User: The target is 14-3-3-like protein GF14 iota isoform X1 from Camelina sativa: MSSSGSDKERETFVYMTKLSEQAERYDEMVETMKKVARVNSELTVEERNRLSVGYKNVIRARRASWKIMSSIKQNEECKGNESNVKHIKGYRQKVEDELANICQDILKPH

The starting antibody Fv, numbered sequentially along each chain, is: VH: QVQLQQSGAELVRPGTSVKVSCKASGYTFTRYAIQWIKQRPGQGLEWIGVIFPLKGRTDYNANFKGKATLTADKSSSIVYMQLSSLTSDDSAVYFCARDDLGGLDYIDYWGQGTTLTVSS VL: DVVMTQTPLSLPVSLGDQASISCSSSQSLLDSDGDTDLHWYLQKPGQSPKLLIYKVSNRESGVPDRFSGSGSGTYFTLKISRVEAEDLGVYFCSQHSLLRLTFGGGTKLEIK

Structure prediction before any mutation:
Amino acid sequence: MSSSGSDKERETFVYMTKLSEQAERYDEMVETMKKVARVNSELTVEERNRLSVGYKNVIRARRASWKIMSSIKQNEECKGNESNVKHIKGYRQKVEDELANICQDILKPH
Amino acid sequence: QVQLQQSGAELVRPGTSVKVSCKASGYTFTRYAIQWIKQRPGQGLEWIGVIFPLKGRTDYNANFKGKATLTADKSSSIVYMQLSSLTSDDSAVYFCARDDLGGLDYIDYWGQGTTLTVSS
Amino acid sequence: DVVMTQTPLSLPVSLGDQASISCSSSQSLLDSDGDTDLHWYLQKPGQSPKLLIYKVSNRESGVPDRFSGSGSGTYFTLKISRVEAEDLGVYFCSQHSLLRLTFGGGTKLEIK
Repeated sequence: MSSSGSDKERETFVYMTKLSEQAERYDEMVETMKKVARVNSELTVEERNRLSVGYKNVIRARRASWKIMSSIKQNEECKGNESNVKHIKGYRQKVEDELANICQDILKPH
Repeated sequence: QVQLQQSGAELVRPGTSVKVSCKASGYTFTRYAIQWIKQRPGQGLEWIGVIFPLKGRTDYNANFKGKATLTADKSSSIVYMQLSSLTSDDSAVYFCARDDLGGLDYIDYWGQGTTLTVSS
Repeated sequence: DVVMTQTPLSLPVSLGDQASISCSSSQSLLDSDGDTDLHWYLQKPGQSPKLLIYKVSNRESGVPDRFSGSGSGTYFTLKISRVEAEDLGVYFCSQHSLLRLTFGGGTKLEIK
């Protein structure tokens, strides 16, 4: 067992990541796992897999939102509500931009 | 009207390098990942790697690390794949392809393929 | 990475026959939200691959209802109830894991 300040801080972040996973708070899970990586140079295989689970869930939540907005947009188009369609397009584009940023964040920097 | 237009066929010698292009149109280039896939004659599909054009981040199949290099030019909406130290095993059709939004599900658009022949 | 295994590698048929293609994975493909990201592509002679079935059983737009997908966990099946000439080609299953792709080895559907 390590009791150094750096090891103790890392252990806290790893524990908080496990808690956020159990609580299904995946945005926080991903951000806390990034803090684990900053405290130490490398993630273990298990820690890397946990980060992957976190990203997968965050992306799926945004895609669910995107699908809902697309359905609502279709309904408003059928009703001829052009102002509402414009608002929905803008909001959907915000989700698309979030997805793009999350997805690229999976890949390593060049 | 999403299109991925690949550069033409290449005939090259062993030991050289080649750069294949994939021009994207009909969508916001920076929001979707581009995959690269190899198909040898009469064989299946082999994943090479992926690039996300927003910041040019990549990931590779271990079999292609050191062989393939993916880059993107956001101003022209072109993705490039460079293959180095060519051998006859590199003779294949190479596809670029776009992921679905979010990159979790499936490839929704494929380029037409670029045939590479490495001949001594 | 997940290994995808397809059988058979070649499937000779007569037109009008039922065809069945299997795909298995080295790990369960069931997501935490209950989705299964197993997809089927068809590559017709001289063409690029094209999406046929997504998420096990959902037909892409324009795909005839004679195509059906089924399965769960690690074992999946694509069936064609009555093979037509336009169905000939190579079928690939795939899975997608955080921007990394894995394909099955392919099944060539061809005339006897």

Every structure and binding effect here is computed, not measured.

Assess whether VH G56A and R57L with VL D37E damage predicted binding. Of these, only VH Arg57 makes steady contact, with target Gln104 and Leu107 to Pro109.

Reply: They do; predicted binding suffers greatly. No reliable pose emerges, so losing the arginine's contacts is only a possible cause. The starting design remains the reference.

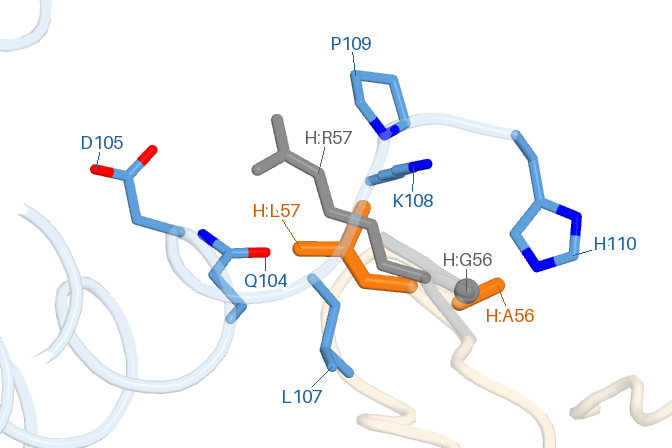
VH R57L and G56A overlaid on the earlier pose near target Gln104 and Leu107, with old side chains gray, new ones orange and target residues blue. Throughout, dashed lines are the polar contacts of just the one model drawn; the description keeps to bonds found in a majority of the models.

User: Are VH K55Q and G102Y with VL D31S neutral? VH Lys55 touches target Gln104, VH Gly102 grazes the target, and VL Asp31 pairs with target Lys56.

Reply: Yes, about neutral in prediction, so the reference stays. VH Gln55 keeps its contact and VH Tyr102 meets target Ile59, Leu99 and Cys103, perhaps offsetting the lost salt bridge.

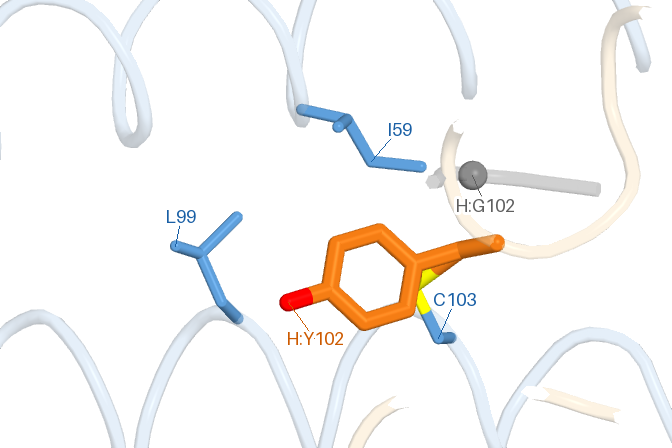
VH G102Y near target Ile59, Leu99 and Cys103, with the old binder overlaid on the new pose.

User: Do VH L104F and VL L98F make the binder less effective? VH Leu104 touches target Ile59; VL Leu98 touches target Ser52, Tyr55 and Ile106.

Reply: Yes, it is predicted to be less effective. VL Phe98 adds target Lys56, but VH Phe104 loses contact, and VH Leu101's hydrogen bond to target Arg63 disappears. The rigid rings may fit poorly.

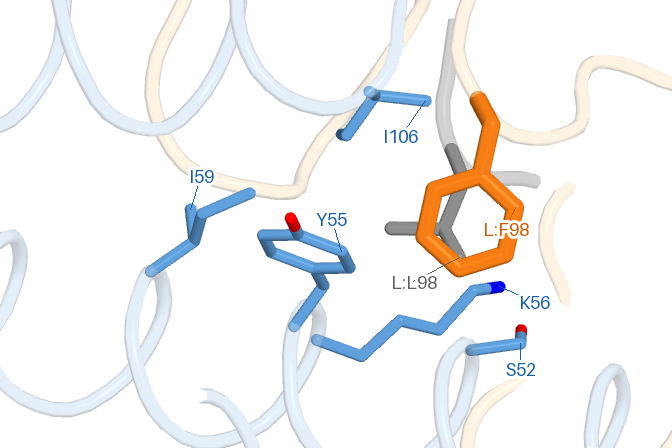
VL L98F beside target Ser52, Tyr55, Lys56 and Ile106.

User: Weaker or stronger with VH G102F and L104H? The glycine grazes target Ile59, Arg63, Leu99 and Cys103; the leucine touches target Ile59.

Reply: Stronger in prediction, and this mutant becomes the reference. The pose shifts: VH Phe102 lies against target Trp66, Glu96 and Leu99, VH His104 has no steady partner, and VH Thr58 bonds backbone to backbone with target Lys108. Aromatic packing plausibly helps, though neither mutation is isolated.

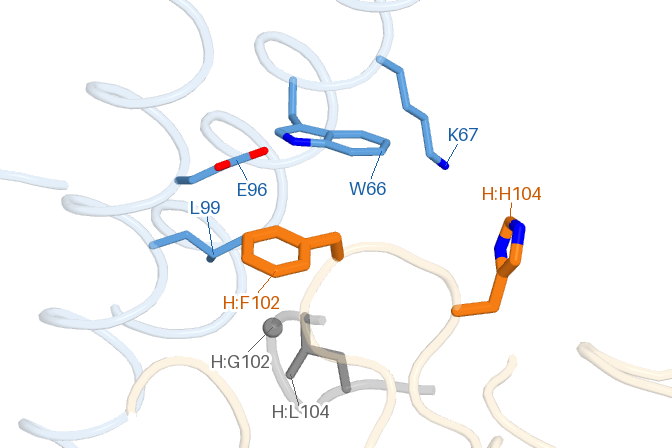
VH G102F and L104H near target Trp66, Glu96 and Leu99, with the old binder overlaid on the new pose.

User: Assess whether VH G56A and G103A with VL L99E damage predicted binding. The glycines graze target His110 and Arg63 respectively; the leucine touches target Cys103 and Leu107.

Reply: They do; predicted binding falls sharply, with no dependable pose to explain it. Placing a charge against nonpolar residues may be costly, as may restricting either glycine's backbone.

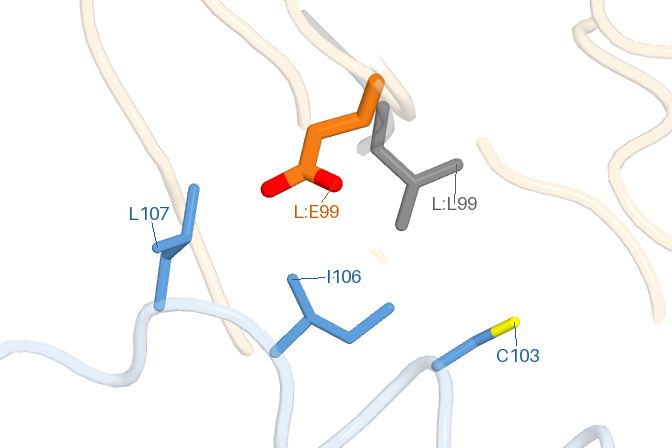
VL L99E with target Cys103, Ile106 and Leu107.

User: Are VH T58E and D105S with VL S97P neutral? The original residues bond to target Lys108, Arg63 and Lys56 respectively.

Reply: Yes, roughly neutral as modelled, and not kept. VH Glu58 retains the backbone bond and adds a hydrogen bond to target His110, possibly balancing the bonds lost at the other two sites.

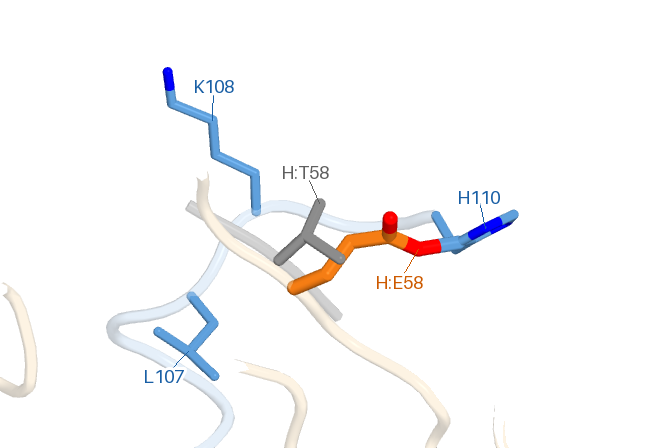
VH T58E near target Lys108 and His110.

User: Do VH G103A with VL D33A and L98Y make the binder less effective? The glycine grazes target Arg63, the aspartate pairs with target Arg60, and the leucine touches target Ser52, Tyr55, Lys56 and Ile106.

Reply: Yes, far less effective in prediction. VH Ala103 still only grazes, VL Ala33 trades the salt bridge for a backbone hydrogen bond, and VL Tyr98 exchanges target Ser52 for Ile59. VH Leu101 loses target Leu99 and Ala100, suggesting that added bulk disturbs packing elsewhere.

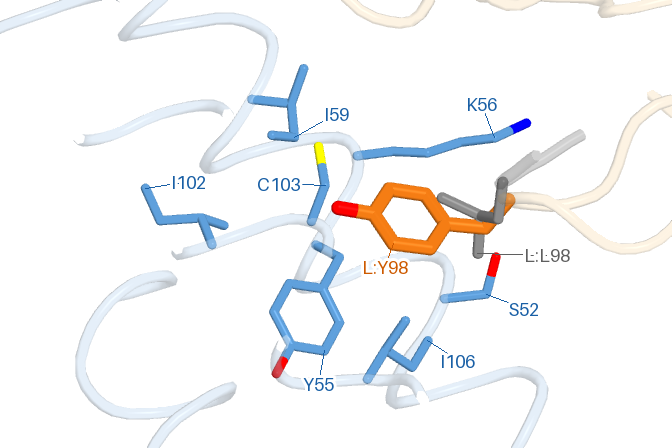
VL L98Y among target Ser52, Tyr55, Ile59 and Ile106.

User: Weaker or stronger with VH G56H and H104L plus VL L98F? The glycine grazes target His110, the histidine lacks steady contact, and the leucine sits as before.

Reply: Much weaker as computed. VH His56 bonds to target His110's backbone and VH Leu104 stays unengaged. VL Phe98 shifts like the tyrosine, and VH Leu101 loses the same packing. Every mutant with a ring at VL 98 or without VH Gly56 has fared poorly, so both changes are suspect.

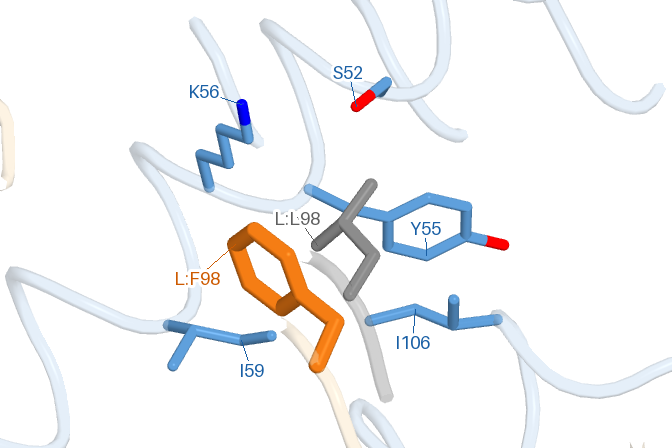
VL L98F among target Tyr55, Lys56, Ile59 and Ile106.

User: Does VH G103D with VL D31S enhance predicted binding? The originals only brush target Arg63 and Lys56 respectively.

Reply: No, predicted binding is essentially unaltered, and the reference stands. VH Asp103 reaches target Trp66 and Lys67, while VL Ser31 has no partner. Lost VH Leu101 packing and a broken salt bridge between VH Arg57 and target Asp105 may cancel any gain.

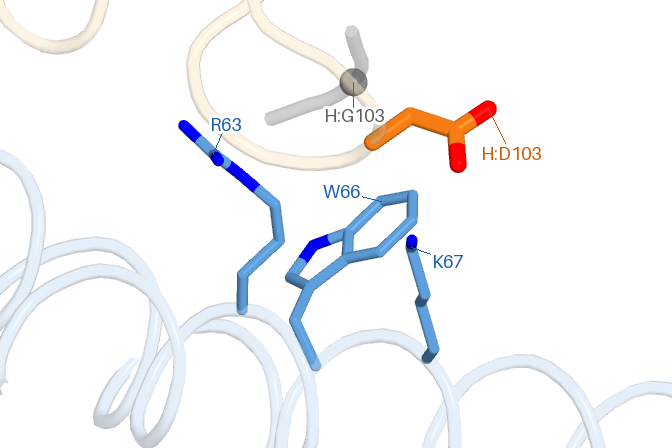
VH G103D near target Arg63, Trp66 and Lys67.

User: Assess whether VH R31K and F52M with VL D33N damage predicted binding. The arginine contacts target Gln93, Glu96 and Asp97; the phenylalanine, target Ala100, Cys103 and Gln104; the aspartate, target Arg60.

Reply: They don't; predicted binding improves, making this the reference. VH Lys31 keeps the salt bridge to target Glu96 and hydrogen-bonds to target Gln93. VH Met52 covers the same patch as the ring, and VL Asn33 trades its salt bridge for a hydrogen bond to target Asn57. Flexible packing and the new bonds may both contribute.

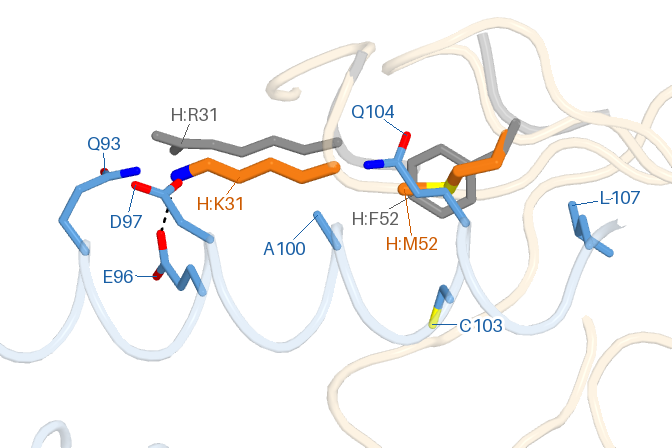
VH R31K and F52M near target Gln93, Glu96, Ala100 and Gln104.

User: Are VH A33P with VL D35E and S97D neutral? The alanine lacks steady contact, the aspartate pairs with target Arg60, and the serine hydrogen-bonds to target Lys56.

Reply: No, they are predicted to be beneficial, and all join the reference. VH Pro33 rests against target Cys103, VL Glu35 keeps the salt bridge, and VL Asp97 forms one with target Lys56. Added packing and an acid facing this basic helix are plausible contributors.

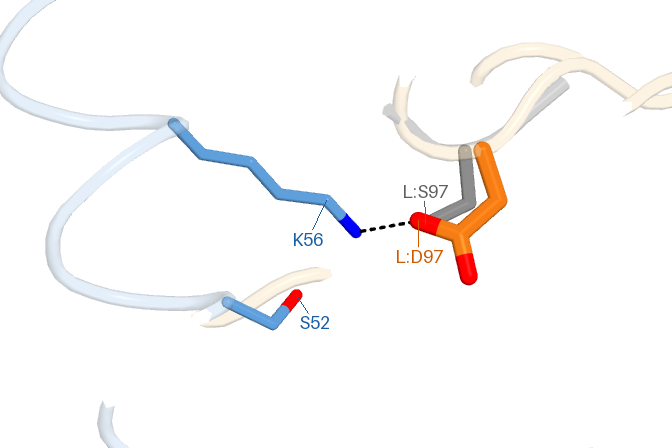
VL S97D beside target Ser52 and Lys56.

User: Do VH L101V and G103D make the binder less effective? Both originals make backbone hydrogen bonds to target Arg63, and the leucine touches target Leu99 and Cys103.

Reply: No; it is about equally effective in prediction, so neither is kept. Those contacts persist. VH Asp103 adds a salt bridge to target Lys67, perhaps too exposed to water to matter.

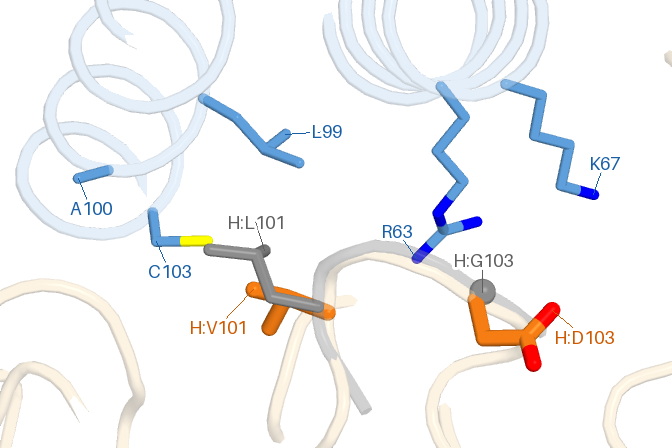
VH L101V and G103D near target Arg63, Lys67 and Leu99.

User: Weaker or stronger with VH D100G and L101V? The aspartate only brushes target Arg63; the leucine sits as before.

Reply: Neither, as modelled. VH Gly100 has no steady contact and VH Val101 preserves the leucine's, suggesting that a smaller hydrophobic side chain suffices.

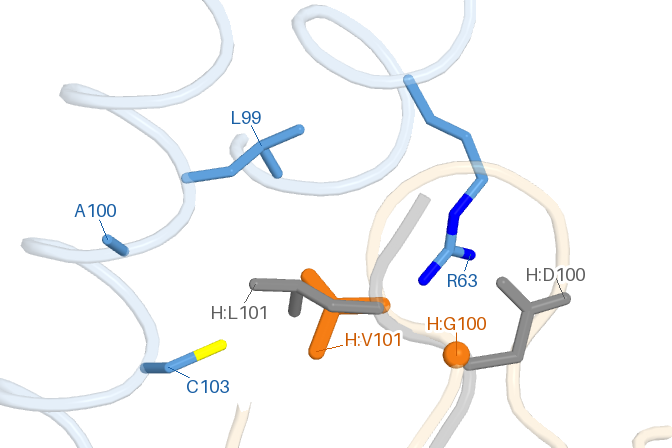
VH L101V and D100G near target Arg63, Leu99 and Cys103.

User: Do VH D99Q and G103D enhance predicted binding? The aspartate has no steady partner; the glycine bonds to target Arg63.

Reply: No, predicted binding hardly changes. VH Gln99 stays unengaged, while VH Asp103 meets target Trp66 and Lys67. VH Leu101 loses target Leu99, possibly an even trade.

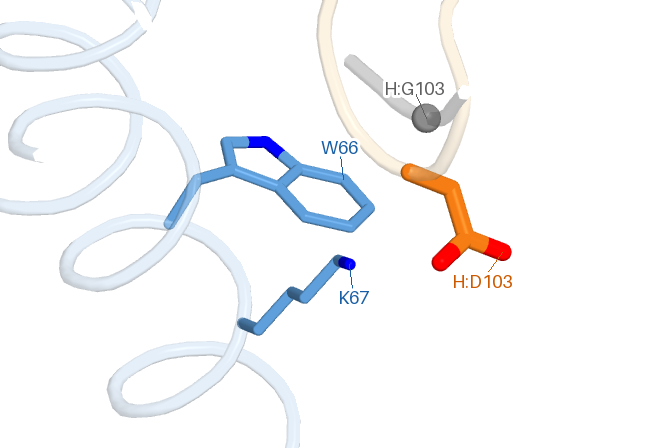
VH G103D beside target Trp66 and Lys67.

User: Assess whether VH R57W with VL D31H and L99D damage predicted binding. The arginine bonds to target Gln104's backbone and lines target Leu107 to Pro109, the aspartate brushes target Lys56, and the leucine touches target Cys103 and Leu107.

Reply: They do; predicted binding suffers. VL His31 leans on target Lys56, but VH Trp57 loses the hydrogen bond and target Pro109, and VL Asp99 scarcely reaches the nonpolar patch. Either change could be responsible.

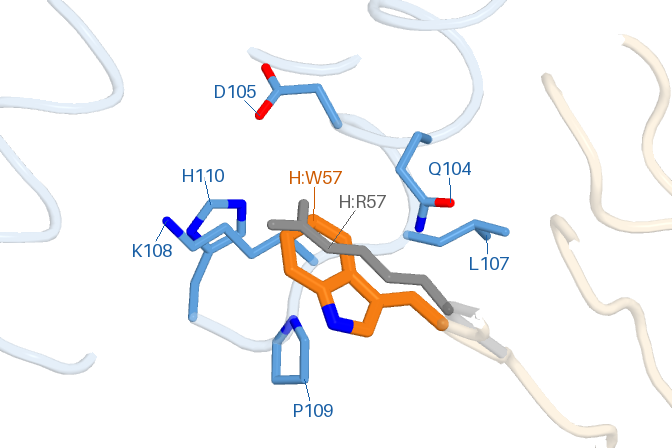
VH R57W near target Gln104, Leu107 and Pro109.

User: Are VH G103D and I107L with VL L30V neutral? Only the glycine has a steady partner, target Arg63.

Reply: Yes, about neutral in prediction, leaving the reference unchanged. VH Asp103 swaps that bond for a salt bridge to target Lys67, apparently of similar worth. The other two sites remain unengaged.

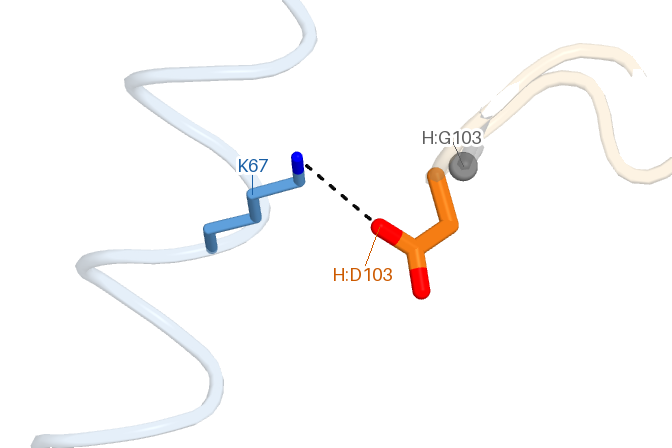
VH G103D beside target Lys67.

User: Do VH R57W, L101D and D105E make the binder less effective? The arginine sits as before, the leucine contacts target Arg63, Leu99 and Cys103, and the aspartate pairs with target Arg63.

Reply: Yes, less effective as computed. VH Glu105 keeps the salt bridge, but VH Trp57 and Gly103 lose their hydrogen bonds and VH Asp101 loses target Leu99. The missing bonds and a charge in a hydrophobic spot are likely causes.

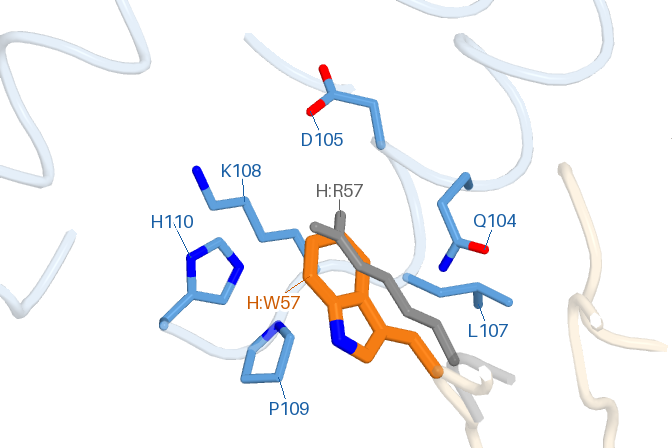
VH R57W near target Gln104, Lys108 and Pro109.

User: Which design is best overall, and what does this target want?

Reply: The best carries VH R31K, A33P, F52M, G102F and L104H with VL D33N, D35E and S97D, and is predicted to bind far better than the start: VH: QVQLQQSGAELVRPGTSVKVSCKASGYTFTKYPIQWIKQRPGQGLEWIGVIMPLKGRTDYNANFKGKATLTADKSSSIVYMQLSSLTSDDSAVYFCARDDLFGHDYIDYWGQGTTLTVSS VL: DVVMTQTPLSLPVSLGDQASISCSSSQSLLDSNGETDLHWYLQKPGQSPKLLIYKVSNRESGVPDRFSGSGSGTYFTLKISRVEAEDLGVYFCSQHDLLRLTFGGGTKLEIK

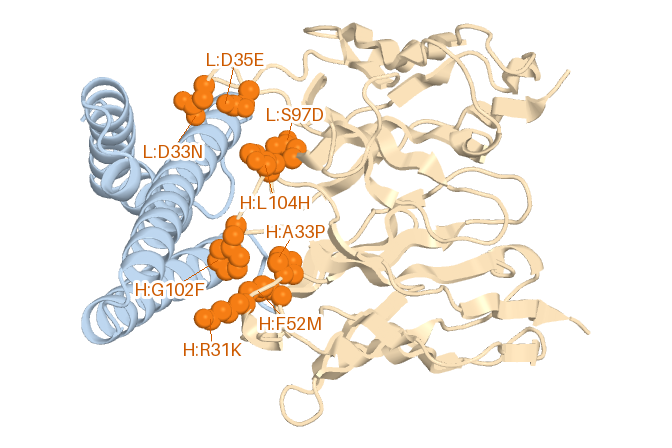
The final complex, with the target pale blue, the binder pale orange and mutated side chains as orange spheres.

The predictions favor hydrophobic contact around target Trp66, Leu99, Cys103 and Leu107, supplied by VH Pro33, Val50, Met52, Leu101 and Phe102 and by VL Leu99. They also favor matched polar groups: VL Asp97, Asn33 and Glu35 facing target Lys56, Asn57 and Arg60, VH Lys31 facing target Glu96, and VH Arg57 reaching target Gln104's backbone. An acid at VH 103 brings no evident gain.

Because the mutations come in groups, individual effects are inferred. With that caveat, the predictions favor keeping VH Gly56 and Arg57, and avoiding rings in place of VL Leu98 and acids at VL 99 or VH 101.